# Fitting a minibinder to a fungal glycopeptide

Let's begin with a valine. It sits between two glycines on a loop of our target, the glycopeptide from Mycena kentingensis, offering a small hydrophobic knob where its neighbours have no side chain at all.

Here is the target: MASLLIPILLLAARTAFAETHTITFVNNCGAGSIPQLIHGDSVLSTGQPYTVQGKFPNARAYLQQGTKCLFNGENCTVVEITLQNATPGVGDGSSVNLSLIPPLAYNVKTSFRYTKGCSSGATCGDPNCNTAFHISTDTFTQVACQEPDNSIEITFC

And here is our starting minibinder, 71 residues long: DDDDYDDDGDDAAYYAGKRLRKVHQAAQQGVPKDSEPFRAKVERFRRLAARVPDERERRALLEVLERILAA

Every structure and every effect on binding we discuss is computed, not measured. The binder meets the target mostly through helix 1, with helices 2 and 3 also making contact. Each round makes one or two replacements in the running best and is judged against it.

## Round 1: Gln29Glu + Glu57Asp

Binder Gln29, on helix 1, rests against target Gly91 and Gln146, while Glu57, on helix 3, hydrogen-bonds to target Ser136. Replacing both is predicted to make little difference, so we keep the starting design. Glu29 gains a hydrogen bond to Gln146 and Asp57 loses the one to Ser136, perhaps an even trade.

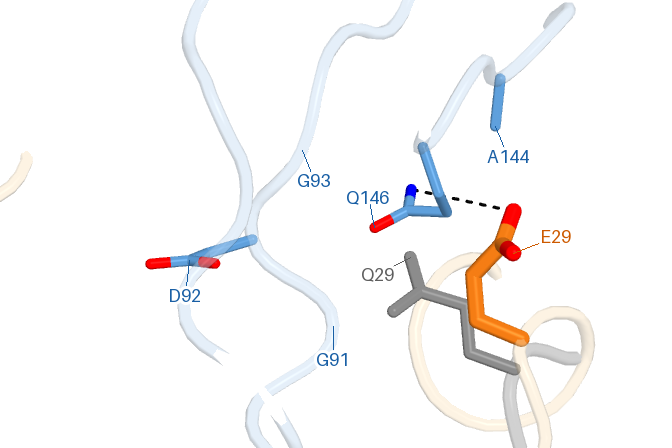
Gln29Glu, with the old side chain gray, the new one orange, and target residues, including Gly91 and Gln146, blue. Dashes in these pictures mark polar contacts in a single prediction; the text goes by what most predictions agree on, which may be fewer bonds.

## Round 2: Asp3Met

Asp3 lies in a binder loop, without lasting target contact. Methionine is predicted to be tolerated, with no gain, and is not kept. It finds no steady partner either, which probably explains the indifference.

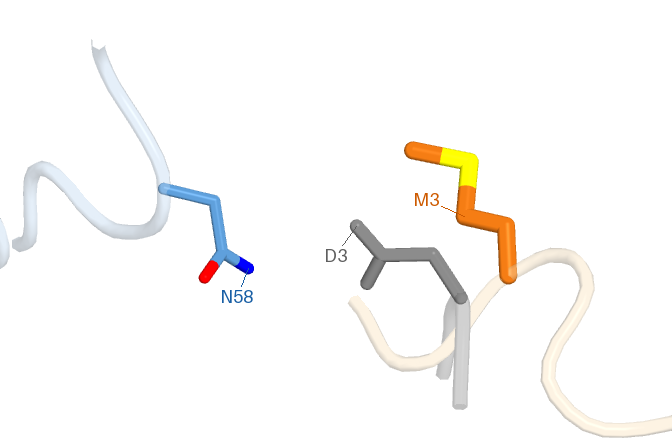
Asp3Met, shown with target Asn58.

## Round 3: Gln29Leu

Back to binder Gln29, lying against target Gly91 and Gln146. Leucine is predicted to improve binding and joins the running best. It touches the same residues, and a nonpolar side chain may cover them at a smaller cost in shedding water. Elsewhere, binder Tyr14 gains a hydrogen bond to target Glu80, and binder Gln25 trades the target's Gly93 backbone for Ser95 and the Gly91 backbone.

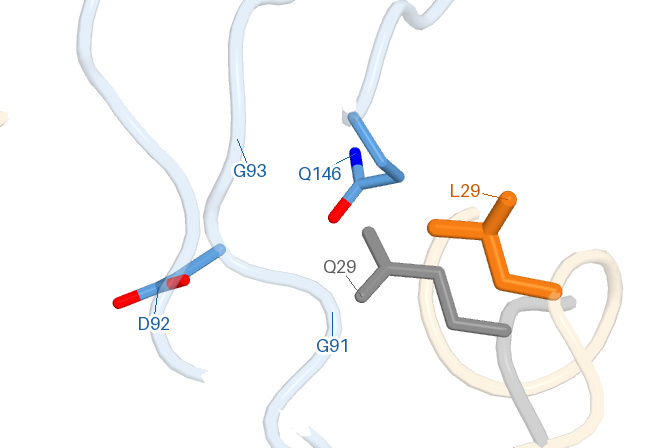
Gln29Leu, with target Gly91 and Gln146.

## Round 4: Asp3Gln + Arg21Lys

Binder Asp3 has no steady partner, but Arg21, on helix 1, is busy. It lies against target Phe133, Thr139 and Gln142, hydrogen-bonds to the backbone of Ser136 and Asp138, and bonds to Gln142 through its own backbone. The modelled interface improves, and we carry both replacements forward.

Lys21 keeps Phe133 and Gln142, lets go of the rest, and hydrogen-bonds to target Asn97. Binder Gln25 shifts to the target's Gly93 and Ser94 backbone. Location makes position 21 the likelier cause, but neither replacement is tested alone.

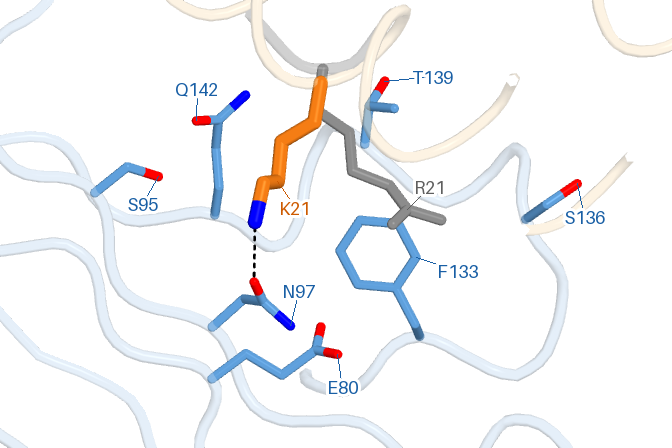
Arg21Lys, with target Asn97, Phe133, Ser136 and Gln142.

## Round 5: Lys18Glu

Binder Lys18, on helix 1, now only grazes target Asn58. Reversing its charge is computed to be about neutral, and lysine stays. Glu18 sits near the similarly negative target Glu80, so you might expect a penalty; the contacts don't explain its absence.

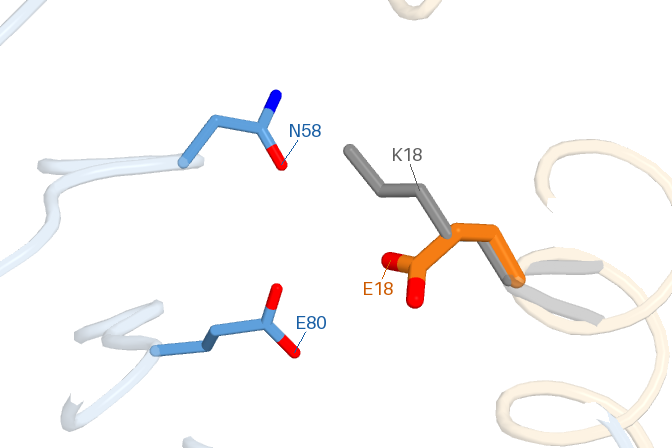
Lys18Glu, with target Asn58 and Glu80.

## Round 6: Leu20Ile

Binder Leu20, on helix 1, leans on target Thr139. Its isomer is predicted to be severely damaging, so we keep leucine. Ile20 only brushes target Ser136 and Thr139. Branching closer to the backbone probably spoils the fit, and it generally suits a helix less well.

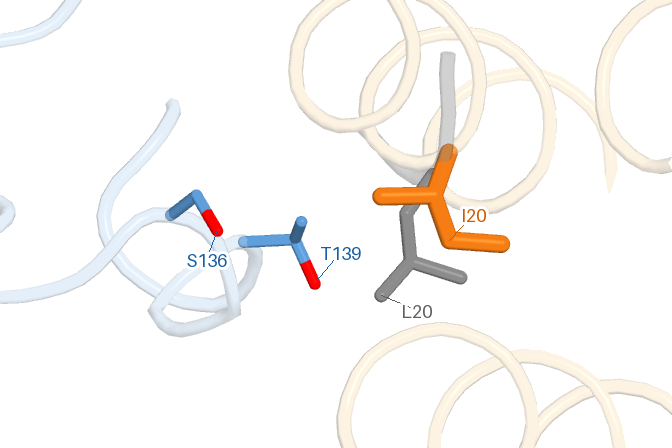
Leu20Ile, with target Ser136 and Thr139.

## Round 7: Gln25Ser + Ala60Gln

Binder Gln25, on helix 1, hydrogen-bonds to the target's Gly93 and Ser94 backbone and touches Ala144. Ala60, on helix 3, skims target Thr137. The pair is predicted to impair binding greatly and is dropped. The variant cannot be placed reliably on the target, so we have no new contacts to read. Serine may be too short, or glutamine too bulky; we cannot separate them.

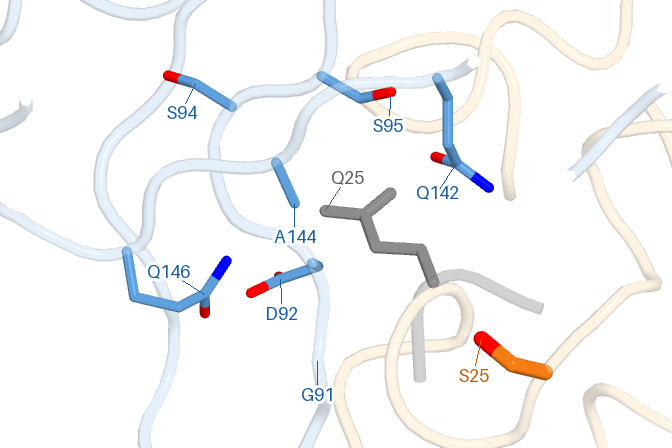
Gln25Ser, laid onto the earlier design's pose, with target Ser94, Ser95 and Ala144.

## Round 8: Pro37Leu

Now we meet our valine, target Val90, against which binder Pro37 sits from helix 2. With leucine the modelled interface deteriorates sharply, and proline stays. Leu37 still touches Val90, so contacts alone give no explanation. Proline's compact ring may set the local shape.

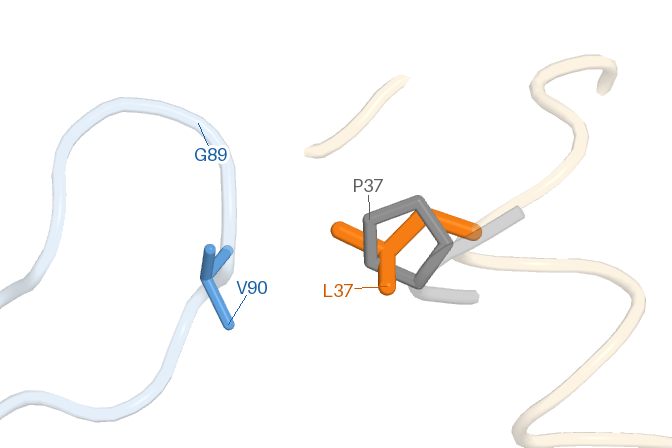
Pro37Leu, with target Gly89 and Val90.

## Round 9: Lys21Gln

Binder Lys21 hydrogen-bonds to target Asn97 and contacts Phe133 and Gln142. Glutamine is predicted to be advantageous, giving us a new running best. It keeps those partners, adds a hydrogen bond to target Ser95, and touches Thr139. An amide can both donate and accept hydrogen bonds, which may suit this polar patch.

Notice also binder Lys18, which now forms a salt bridge with target Glu80 and a hydrogen bond to Asn97. Removing a neighbouring positive charge may let it settle there.

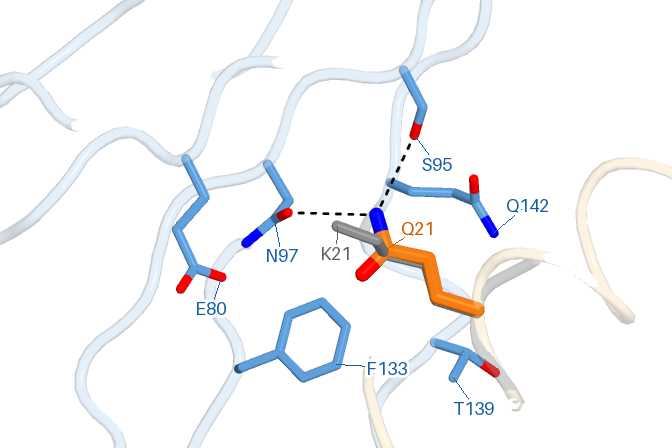
Lys21Gln, with target Glu80, Ser95, Asn97 and Phe133.

## Round 10: Tyr14Lys

Binder Tyr14, on helix 1, hydrogen-bonds to target Arg60 and Glu80 and lies against the latter. Lysine is computed to be unfavorable and is set aside. It holds no lasting contact. Tyrosine's hydroxyl can serve partners of either charge, whereas Arg60 may repel lysine.

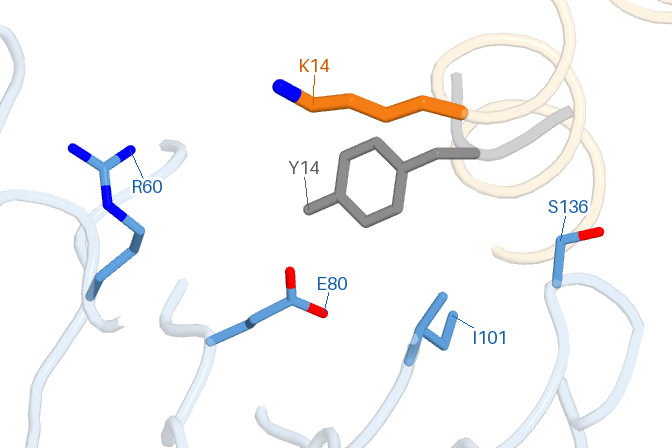
Tyr14Lys, with target Arg60 and Glu80.

## Round 11: Leu61Tyr

On helix 3, binder Leu61 covers target Ser136 and Thr137. Tyrosine is predicted to impair binding severely, so leucine remains. Tyr61 keeps both contacts and even hydrogen-bonds to Ser136. But binder Tyr14 loses its bonds to target Arg60 and Glu80, and binder Lys18 its bond to Asn97. The larger ring may nudge the whole binder out of place.

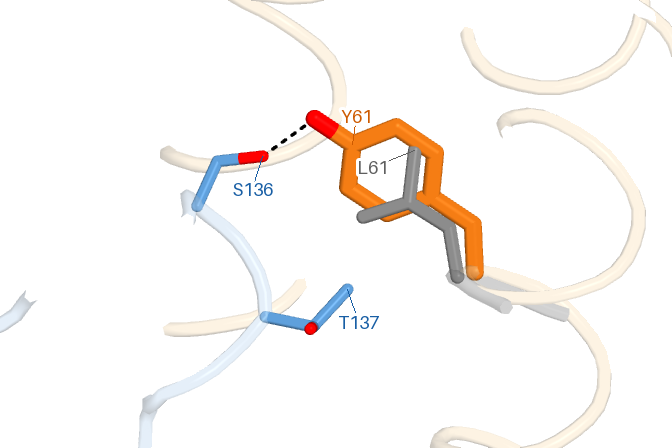
Leu61Tyr, with target Ser136 and Thr137.

## Round 12: Leu29Asn + Val64Phe

Binder Leu29 touches target Gly91 and Gln146, and Val64, on helix 3, touches target Thr137. The modelled interface deteriorates, and we keep neither replacement. Asn29 hydrogen-bonds to Gln146 and the Gly91 backbone, while Phe64 also reaches target Phe140. However, binder Gln21 loses target Thr139, and binder Leu61 loses Ser136. Lost nonpolar cover or added bulk could each be responsible.

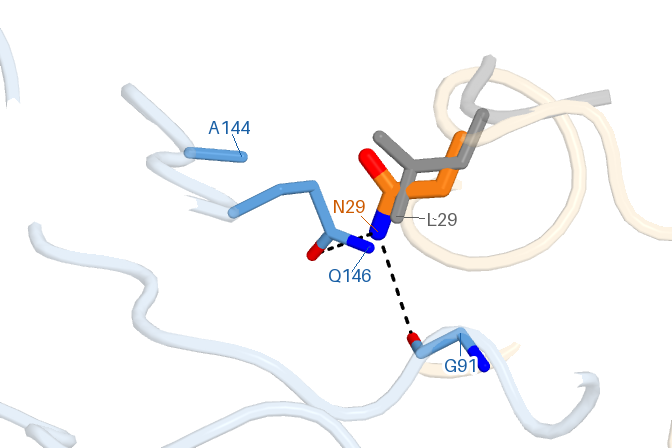
Leu29Asn, with target Gly91, Ala144 and Gln146.

## Round 13: Lys41Tyr

From helix 2, binder Lys41 hydrogen-bonds to the backbone of target Val90. Tyrosine is predicted to be damaging and is not adopted. It keeps that bond and adds packing against Val90, but binder Gln25 loses its bond to the target's Ser94 backbone. Making room for the ring may disturb the neighbouring fit.

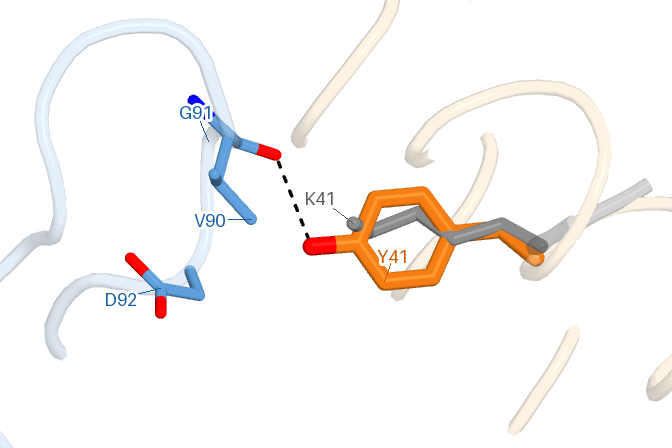
Lys41Tyr, with target Val90, Gly91 and Asp92.

## Round 14: Gln28Glu

Binder Gln28 is on helix 1 but has no regular target partner. Glutamate leaves predicted binding essentially unchanged, and the running best stands. Glu28 also stays unengaged, presumably with its charge in water.

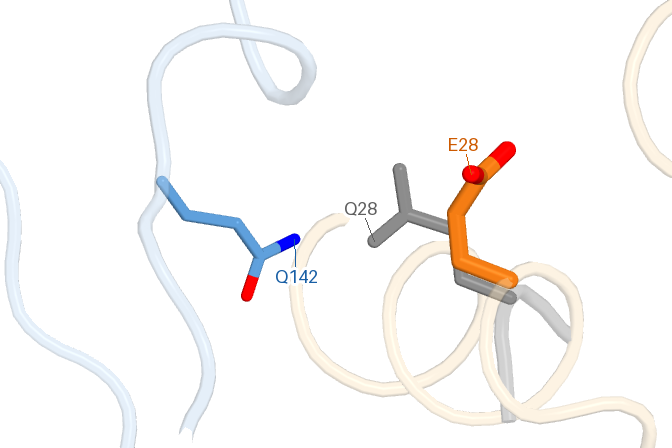
Gln28Glu, shown with target Gln142.

## Round 15: Gln25Phe

Recall that binder Gln25 bonds to the target's Gly93 and Ser94 backbone and touches Ala144. Phenylalanine is computed to be strongly unfavorable, so we discard it. The ring contacts target Gly93, Ser94, Ser95, Ala144 and Gln146, but the hydrogen bonds are gone. It probably covers polar backbone groups without satisfying them.

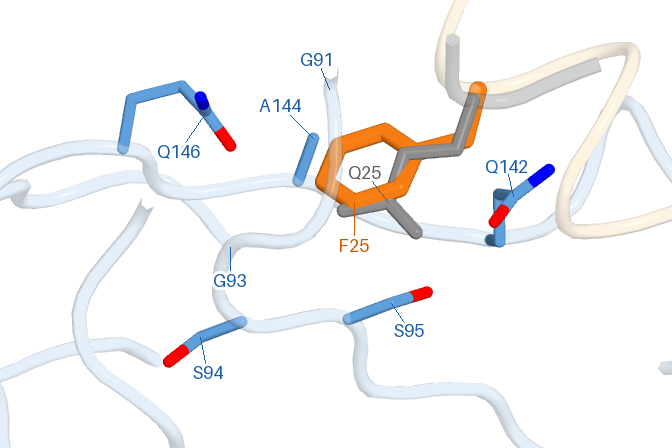
Gln25Phe, with target Gly93, Ser94, Ser95 and Ala144.

## Round 16: Ala13Gly

Binder Ala13, on helix 1, just reaches target Ser136. Glycine is predicted to be tolerated without benefit, and alanine stays. The contact remains faint, while binder Glu57 gains a hydrogen bond to Ser136. The methyl group seems to contribute little.

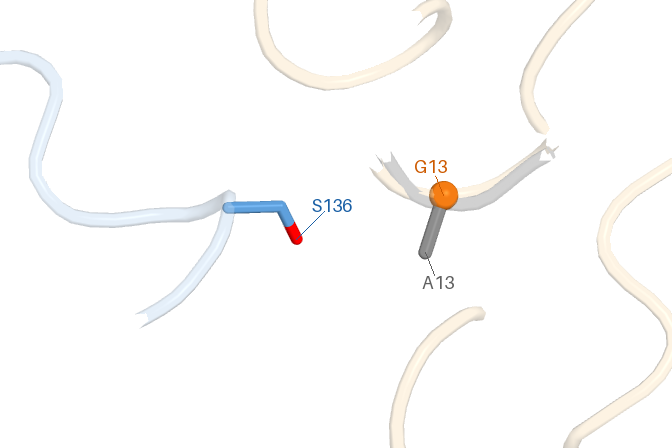
Ala13Gly, shown with target Ser136.

## Round 17: Pro37Phe

We return to binder Pro37, against target Val90. Phenylalanine is predicted to be highly damaging, and we retain proline. Like leucine, it still touches Val90, suggesting that proline's shape or rigidity matters more than hydrophobic contact alone.

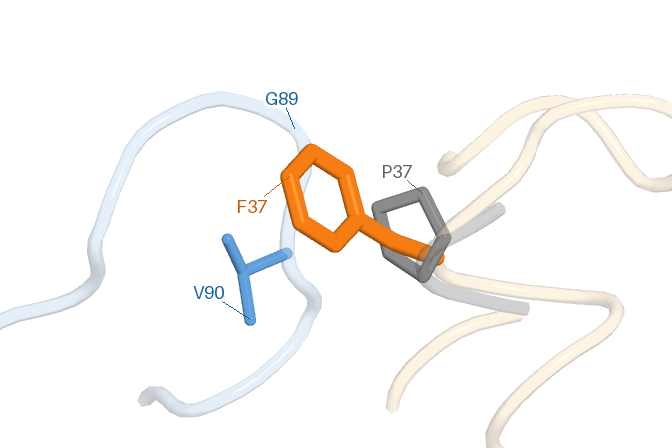
Pro37Phe, with target Gly89 and Val90.

## Round 18: Gln25Asn + Leu29Gln

Binder Gln25 holds the target's Gly93 and Ser94 backbone, and binder Leu29 covers Gly91 and Gln146. The modelled interface holds about level, so the running best is unchanged. Asn25 makes only glancing contacts, and Gln29 keeps Gln146 alone. The contacts don't explain why these losses cost so little, though retaining an amide at 25 may help.

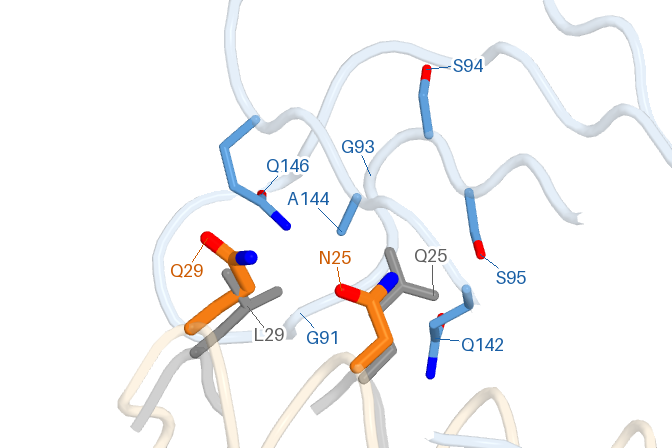
Gln25Asn + Leu29Gln, with target Gly91, Gly93, Ser94 and Gln146.

## Asp3Gln + Arg21Gln + Gln29Leu

Our best design overall comes from round 9. It is predicted to bind far better than the start, with a confidently modelled interface.

Here is its sequence: DDQDYDDDGDDAAYYAGKRLQKVHQAAQLGVPKDSEPFRAKVERFRRLAARVPDERERRALLEVLERILAA

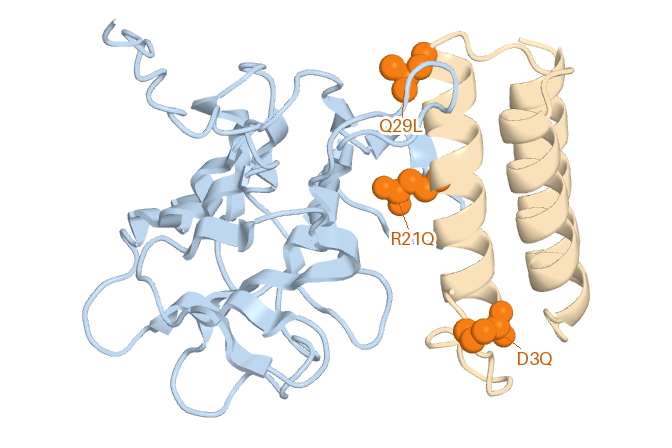
The whole final complex, with the target pale blue, the binder pale orange, and side chains that differ from the start as orange spheres.

So what does this target want? The predictions favor a binder whose helix 1 supplies well-matched polar groups: Tyr14 for target Arg60 and Glu80, glutamine rather than a positive side chain at 21 for Ser95 and Asn97, and an amide at 25 beside the Gly93 and Ser94 backbone. Binder Lys18 pairs with Glu80, and binder His24 meets Thr139 and Phe140, though neither interaction is tested directly.

Around these, the predictions favor modest nonpolar side chains on the binder: Leu20 on target Thr139, Pro37 on Val90, Leu61 on Ser136 and Thr137, and Leu29 on Gly91 and Gln146, although Gln29 is tolerated alongside Asn25.

They argue against isoleucine at 20, lysine at 14, larger hydrophobic residues at 37, and aromatic rings at 25, 41 or 61. Those rings all add local contacts, yet each comes with hydrogen bonds lost somewhere in the interface and weaker predicted binding.